# Side-chain changes in a minibinder against a DUF503 protein

The target was a DUF503 domain-containing protein from Aerococcaceae.

Target sequence: MLVLVMEISIKLPYANSLKDKRSIRQSLVSQLKKGFSVSVRETAHQEDYQQLHLSLALVCLSELEGEQYAQRIEDFLYDFTLDKSCELQNVIWDILVVE

Starting minibinder: MSYKAASQLILQLSKVLVGHHQHPELMSAEEARRRVGEVIEEAGDVSPALERVVLEEAGEAIRVAPDPKKFKAAFKRMPEEIYEQVDKELQ

Backbone model:
């Protein structure tokens, strides 16, 4: 079984409260789930309204499929962060083999 | 270059391009071009053909950065061109 995993760090320089962050997080999480059917959660920086860190996972049928999903999710993240005046600070992904 | 390395190259380029586009007073076009060169050097596995693609695509995004529509178009084109070149090299 192959699993795409991604760790995503976003800076929110214009967020002034946890409420501002919540709005952006809810939009991003909703769109990731609808667009890619991923399992996704905020896994760090929950009390920092200028930082958003998400972890996601997606079951894949091959390394090629997983790499293609990673590229499509990255393309979405670049569009989303540019449109929301956020900064995509880090994206780390890998495809894990689970025997 | 692997797709995972290409992904990191694109990420570092994107930080420079968006940084210049959004805050030209903090990072000038000349500084952005210098930083693109540093990103290429730091990546380490960039072929001459891929370097040419990076310089062309990032250079265009910097050139058009004051125009939001032109910047967005150039910015979205860059990953596509980079992955296309990496695909050719992995054949």
């Amino acid at each position: 079984m192959l699993v795409l995993v991604m760790e995503i760090s976003i800076k929110l320089p214009y967020a002034n409260s946890l409420k501002d962050k919540r709005s952006i997080r809810q939009s991003l999480v909703s769109q990731l789930k609808k667009g890619f059917s991923v399992s996704v959660r905020e896994t760090a920086h929950q009390e920092d309204y200028q930082q958003l860190h998400l972890s996601l996972a997606l079951v894949c049928l091959s390394e090629l499929e997983g790499e293609q999903y990673a590229q499509r999710i990255e393309d979405f993240l670049y569009d989303f962060t540019l449109d929301k005046s956020c900064e995509l600070q880090n994206v780390i992904w890998d495809i894990l083999v689970v025997e | 270059m692997s797709y995972k390395a290409a992904s990191q190259l694109i990420l570092q380029l994107s930080k420079v391009l968006v940084g210049h586009h959004q805050h030209p007073e903090l990072m000038s076009a000349e500084e952005a071009r210098r930083r693109v060169g540093e990103v290429i050097e730091e990546a380490g596995d960039v072929s001459p053909a891929l370097e040419r693609v990076v310089l062309e695509e990032a250079g265009e995004a910097i050139r058009v950065a004051p125009d939001p529509k032109k910047f967005k178009a150039a910015f979205k084109r860059m990953p596509e061109e980079i992955y296309e070149q990496v695909d050719k090299e992995l054949q």

All structures and effects on binding were predicted computationally, not measured experimentally.

1. Q22R+F75Y+E80K was predicted to be strongly advantageous. Binder Gln22 had only grazed target Leu82 and Ser85, whereas the longer Arg22 lay against Ser85 and hydrogen-bonded to the backbone of Thr81, Leu82 and Cys86. Binder Tyr75 preserved the packing on target Tyr78 and Leu82, Lys80 scarcely reached target Asp75, and Pro79 gained contact with target Tyr78. Arginine suits the exposed carbonyls at the end of a helix, but its contribution was not isolated. This variant became the parent sequence.

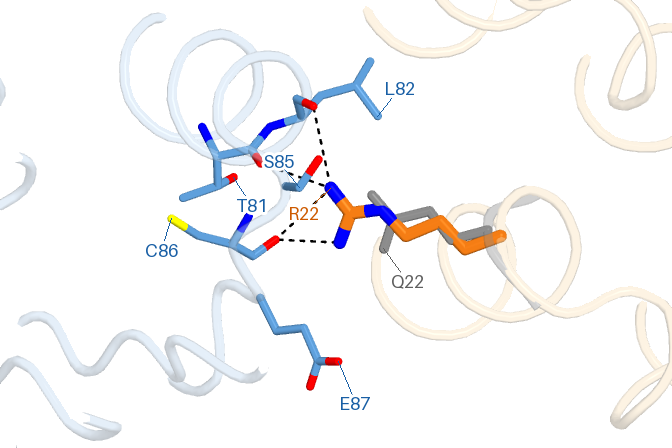
Q22R beside target Thr81, Leu82, Ser85 and Cys86, with the old side chain in gray, the new in orange and target residues in blue. The close-ups each come from a single predicted structure, whose polar contacts are dashed; the text goes by what most predictions agree on, which may be fewer bonds.

2. Y3R+K4R+Y75L was far less likely to bind than the parent sequence, by the model. Binder Arg3 lost target Trp93 but formed a salt bridge to Glu67 and a hydrogen bond to Gln71, while binder Arg4 kept the lysine's contacts. Leu75 lost target Tyr78 and most contact with Leu82, and its helix 4 neighbors Phe71, Lys72 and Pro79 also lost interactions. Poorer packing may have outweighed the polar gains.

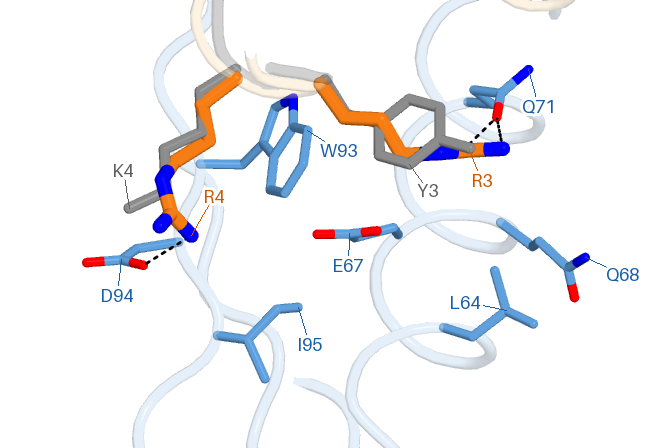
Y3R and K4R near target Glu67, Gln71, Trp93 and Asp94.

3. K72R was predicted to be tolerated, with no clear gain, and was not kept. Binder Lys72 had paired with target Asp79 and Asp83 while resting on Leu82. Arginine retained Asp79 and Leu82, which apparently sufficed even though binder Pro79 also left target Tyr78.

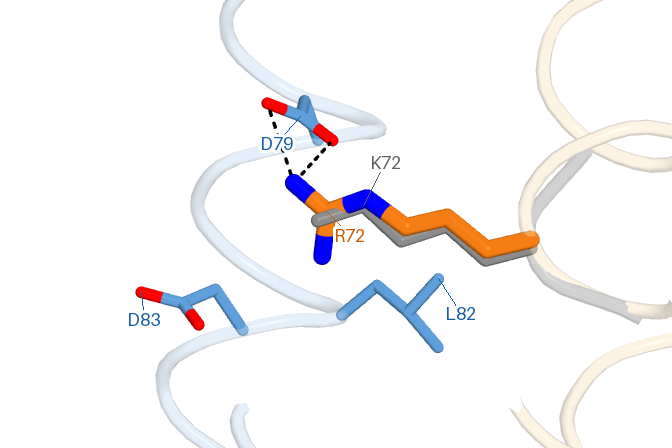
K72R with target Asp79, Leu82 and Asp83.

4. S7K+I10W+K72R was predicted to be severely damaging. In the parent sequence, Ser7 hydrogen-bonded to target Glu74 and Trp93, and Ile10 lay against target Tyr78. The variant could not be placed reliably, so crowding by the two larger helix 1 side chains was only a conjecture.

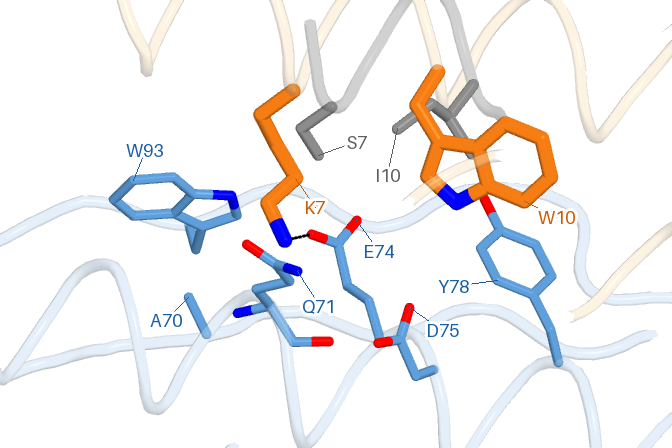
S7K and I10W near target Glu74, Tyr78 and Trp93.

5. By the model, K4L+K15L+H21M made binding much less likely. Binder Lys4 had packed against target Trp93 and paired with Asp94, and binder Lys15 had hydrogen-bonded to the backbone of target Gln89. The leucines, incapable of either polar interaction, merely brushed target Trp93 and Leu88, respectively. Binder position 21 remained marginal to target Leu82, making the lost lysines the likelier cause.

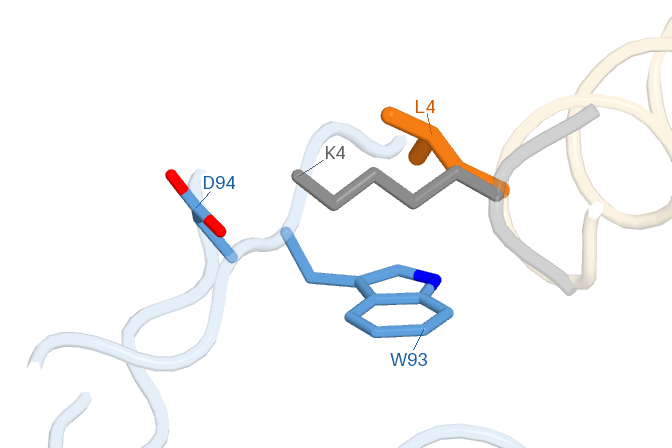
K4L beside target Trp93 and Asp94.

6. For Y3N+S14F+K15T, the predicted effect was strongly damaging. Binder Asn3 replaced packing on target Glu67 and Trp93 with a hydrogen bond to Glu67, Phe14 stayed against target Tyr78, and Thr15 lost target Gln89. Although binder Tyr75 gained a hydrogen bond to the target backbone, Leu11 and Pro79 lost interactions with target Tyr78, as did Lys72 with target Asp79. No single change could be blamed.

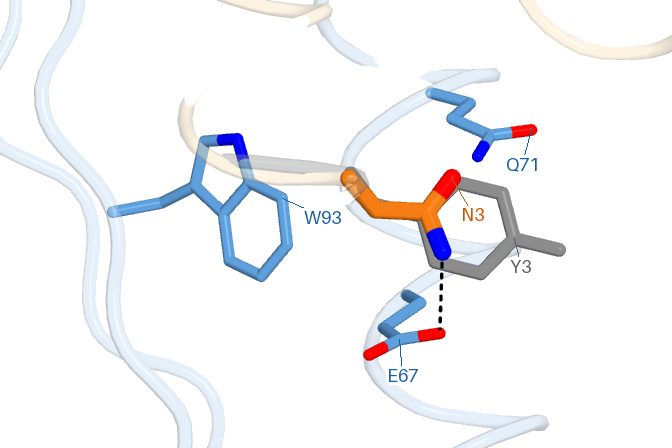
Y3N with target Glu67, Gln71 and Trp93.

7. The S7K+F71M+K72F variant was far less likely to bind, by the model, and had no dependable bound arrangement. It removed the binder's Ser7 hydroxyl, the Phe71 ring that lay on target Leu82, and the Lys72 charge that complemented target Asp79 and Asp83. Any of these losses could have mattered.

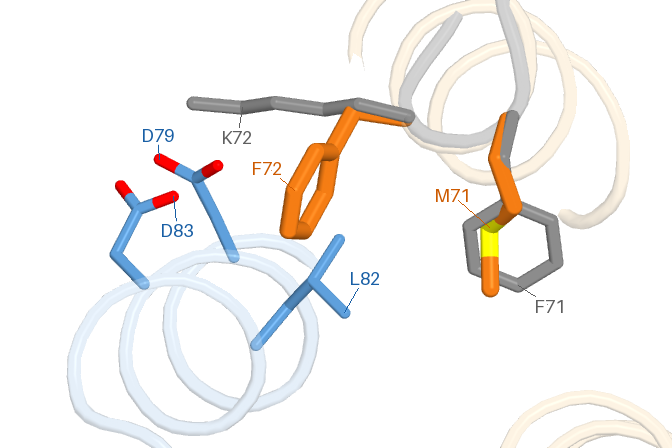
K72F and F71M near target Asp79, Leu82 and Asp83, with the variant superimposed on the parent's pose.

8. P79V was predicted to be highly damaging. Binder Pro79 had rested on target Tyr78, but valine made no lasting contact. Binder Ser7 and Tyr75 lost packing on target Trp93 and Leu82, respectively, and Lys72 lost its salt bridge to target Asp79, although Lys76 gained one to target Asp75. These scattered effects suggested that the binder sat differently.

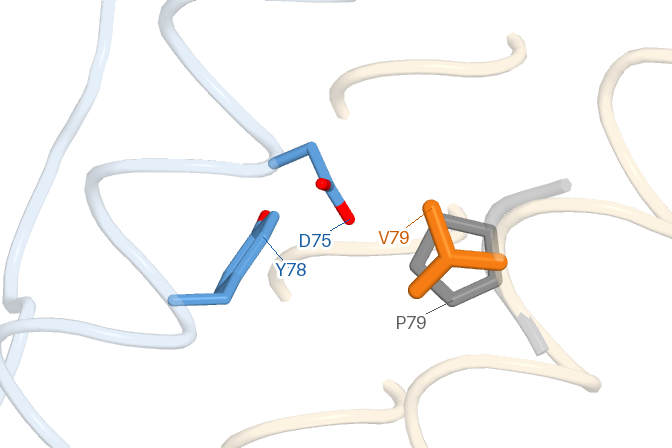
P79V beside target Asp75 and Tyr78.

9. With S7Y, binding became much less likely, by the model. The binder's small serine had fitted against target Trp93 while hydrogen-bonding to it and to Glu74. No reliable complex emerged with tyrosine, plausibly because its ring could not fit the same space.

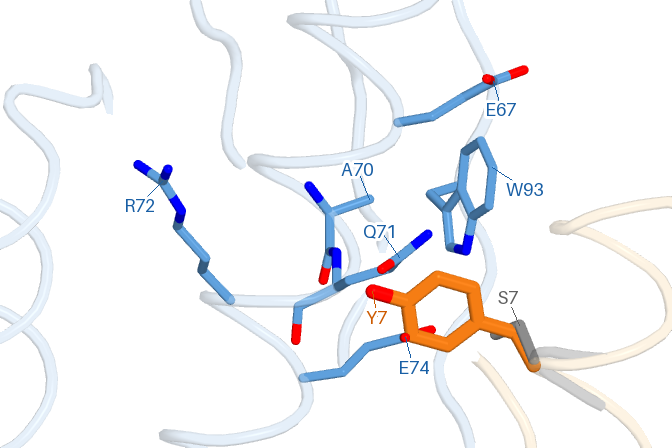
S7Y near target Ala70, Glu74 and Trp93, with the variant superimposed on the parent's pose.

10. Y75L alone was predicted to be severely damaging. Binder Tyr75 had spanned target Tyr78 and Leu82, whereas leucine only skimmed Leu82. Binder Pro79 also left target Tyr78, and a new salt bridge from Lys76 to target Asp75 did not compensate. The patch seemed to need a broad aromatic face, and this change could have accounted for variant 2.

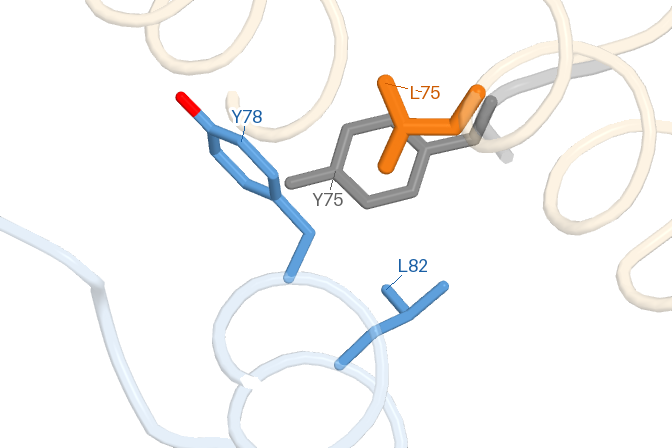
Y75L with target Tyr78 and Leu82.

11. L11N left the design far less likely to bind, by the model. Binder Leu11 had packed against target Leu88 and Asn90. Asparagine kept the main-chain hydrogen bond to target Tyr78 and added a bond to Asn90, but that packing disappeared, as did binder Ser7's on target Trp93. A polar bond appeared a poor substitute for hydrophobic cover.

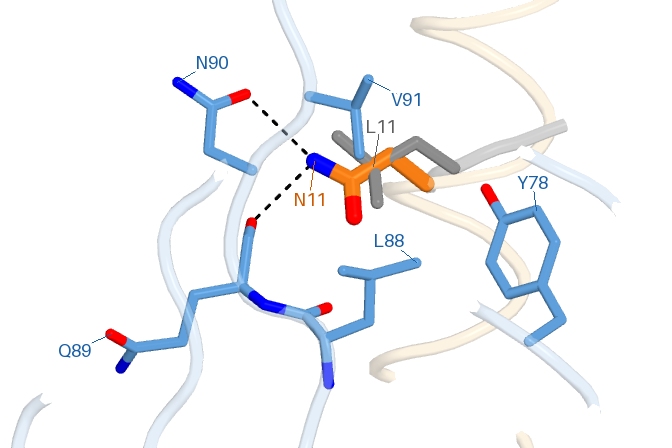
L11N among target Tyr78, Leu88 and Asn90.

12. S7H was strongly damaging in the prediction. Binder His7 still hydrogen-bonded to target Glu74 and gained packing and a backbone bond at Val91, but lost Trp93. The main-chain bond from binder Leu11 to target Tyr78 also disappeared. As with lysine and tyrosine, the added bulk probably kept helix 1 from seating closely.

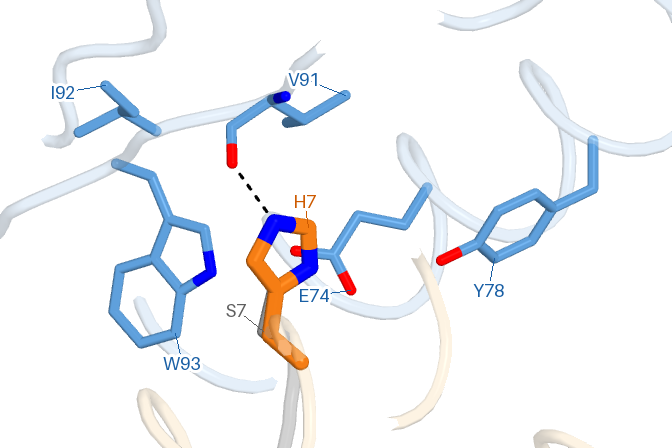
S7H near target Glu74, Tyr78, Val91 and Trp93.

13. P79R was predicted to be advantageous. Unlike valine, binder Arg79 preserved the proline's packing on target Tyr78, and it added salt bridges to Asp75 and Asp79. Its long, positively charged side chain presumably suited an aromatic residue flanked by acids. Binder Val18 gained contact with target Leu82 and Lys76 paired with target Asp75, while target Asp79 lost its bridge to binder Lys72 and its packing with Lys76. This variant became the parent sequence.

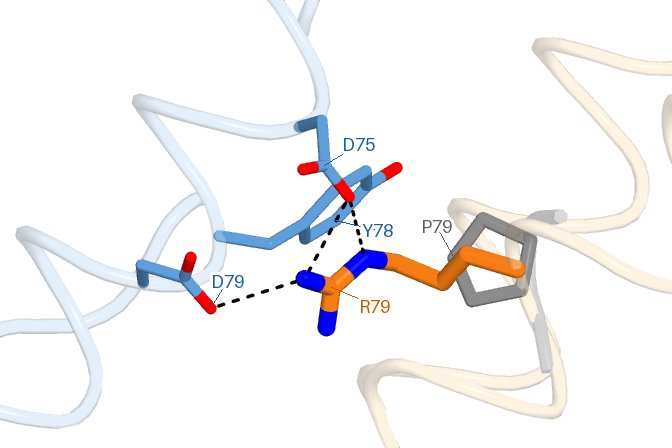
P79R with target Asp75, Tyr78 and Asp79.

14. Compared with the new parent sequence, Y75R was much less likely to bind, by the model. Binder Arg75 exchanged packing on target Tyr78 and Leu82 for salt bridges to Asp75 and Asp79. Binder Lys4, Val18 and Lys76 also lost interactions. Further charge pairing apparently could not replace the ring.

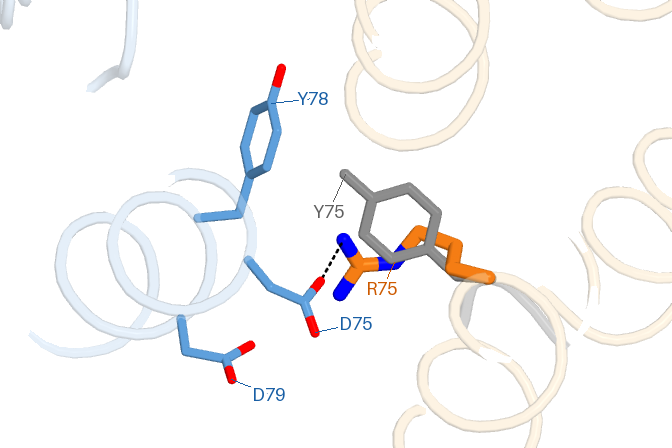
Y75R near target Asp75, Tyr78 and Asp79, with the parent superimposed on the variant's pose.

15. Y3R alone was predicted to be neutral and was not carried forward. Like tyrosine, binder Arg3 lay against target Glu67 and Trp93, and its added salt bridge to Glu67 brought no evident benefit. Packing seemed to matter more here than charge.

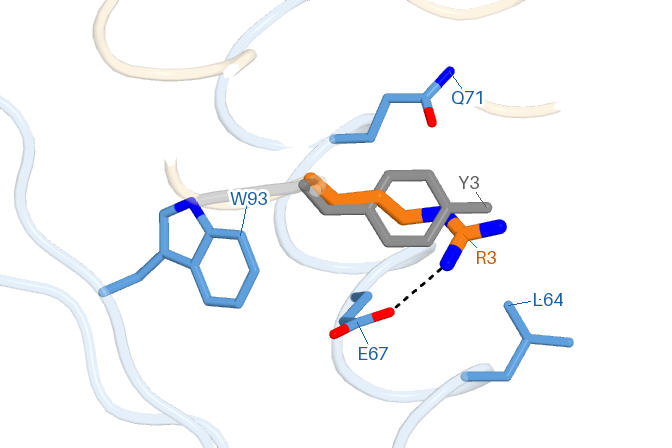
Y3R beside target Glu67, Gln71 and Trp93.

16. K72R, now alongside binder Arg79, was again predicted to be tolerated without improvement. Arginine reproduced the lysine's contact with target Leu82 and salt bridge to Asp83, consistent with their similar reach and charge. The parent sequence kept lysine.

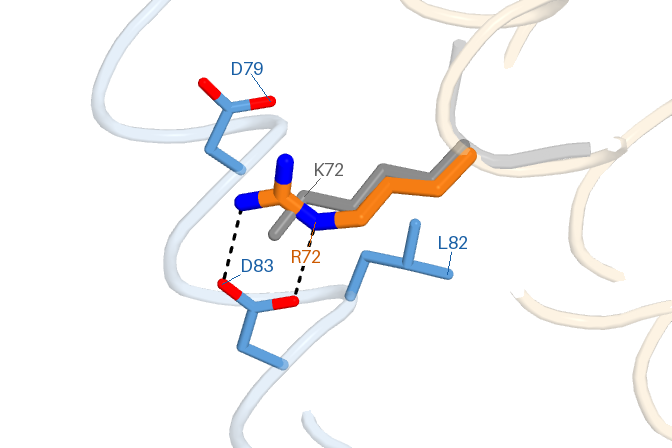
K72R near target Asp79, Leu82 and Asp83.

17. Y83H was about as likely to bind as the parent sequence, by the model, and was not adopted. Binder His83 stayed against target Gln71 but lacked the tyrosine's hydrogen bond to Glu74, suggesting that this bond was dispensable.

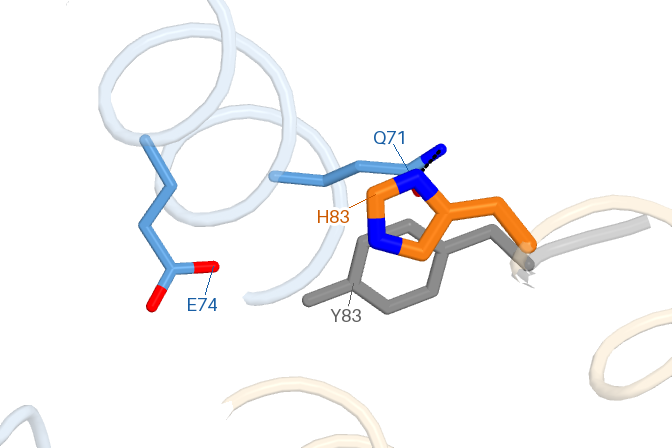
Y83H with target Gln71 and Glu74.

18. V18Y was predicted to be highly damaging. Both side chains at binder position 18 packed against target Leu82, so the contacts did not explain the result. The larger ring may have fitted poorly.

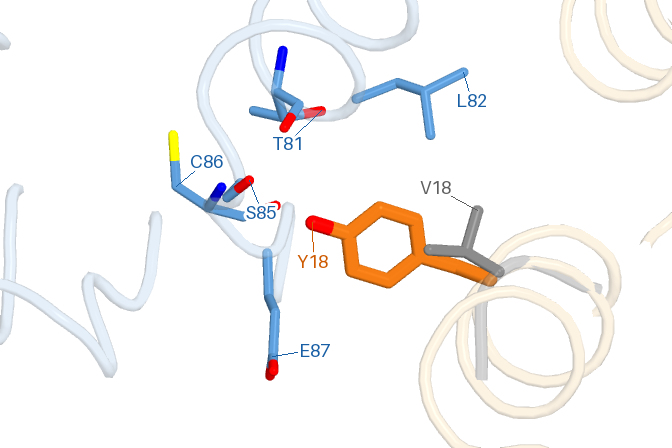
V18Y near target Thr81, Leu82 and Cys86.

The best design was variant 13, which carried Q22R+F75Y+P79R+E80K. It had a confidently modelled interface and was predicted to be far more likely to bind than the starting minibinder.

Final sequence: MSYKAASQLILQLSKVLVGHHRHPELMSAEEARRRVGEVIEEAGDVSPALERVVLEEAGEAIRVAPDPKKFKAAYKRMRKEIYEQVDKELQ

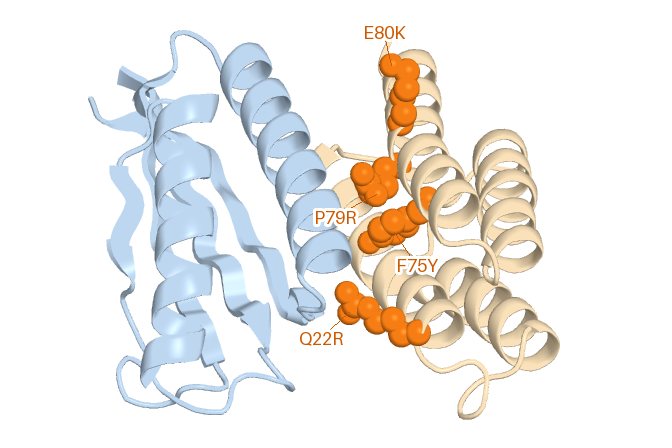
The final complex, with the target in pale blue, the binder in pale orange and side chains that differ from the start as orange spheres.

Overall, the predictions favored a binder that covered target Tyr78, Leu82, Leu88 and Trp93 and met the surrounding acids with long basic side chains. On binder helix 1, this meant a small hydrogen-bonding Ser7, a hydrophobic Leu11 and a compact Val18. Lys4, paired with target Asp94, and Lys15 and Arg22, bonded to the target backbone, were supported only by combined changes. On binder helix 4, the predictions favored an aromatic ring at position 75 and an arginine at 79 that joined packing with salt bridges. Binder positions 3 and 72 accepted arginine, and 83 accepted histidine. The predictions argued against bulk at positions 7 and 18, valine at 79, leucine at 75, and trading the packing at 11 or 75 for polar contacts.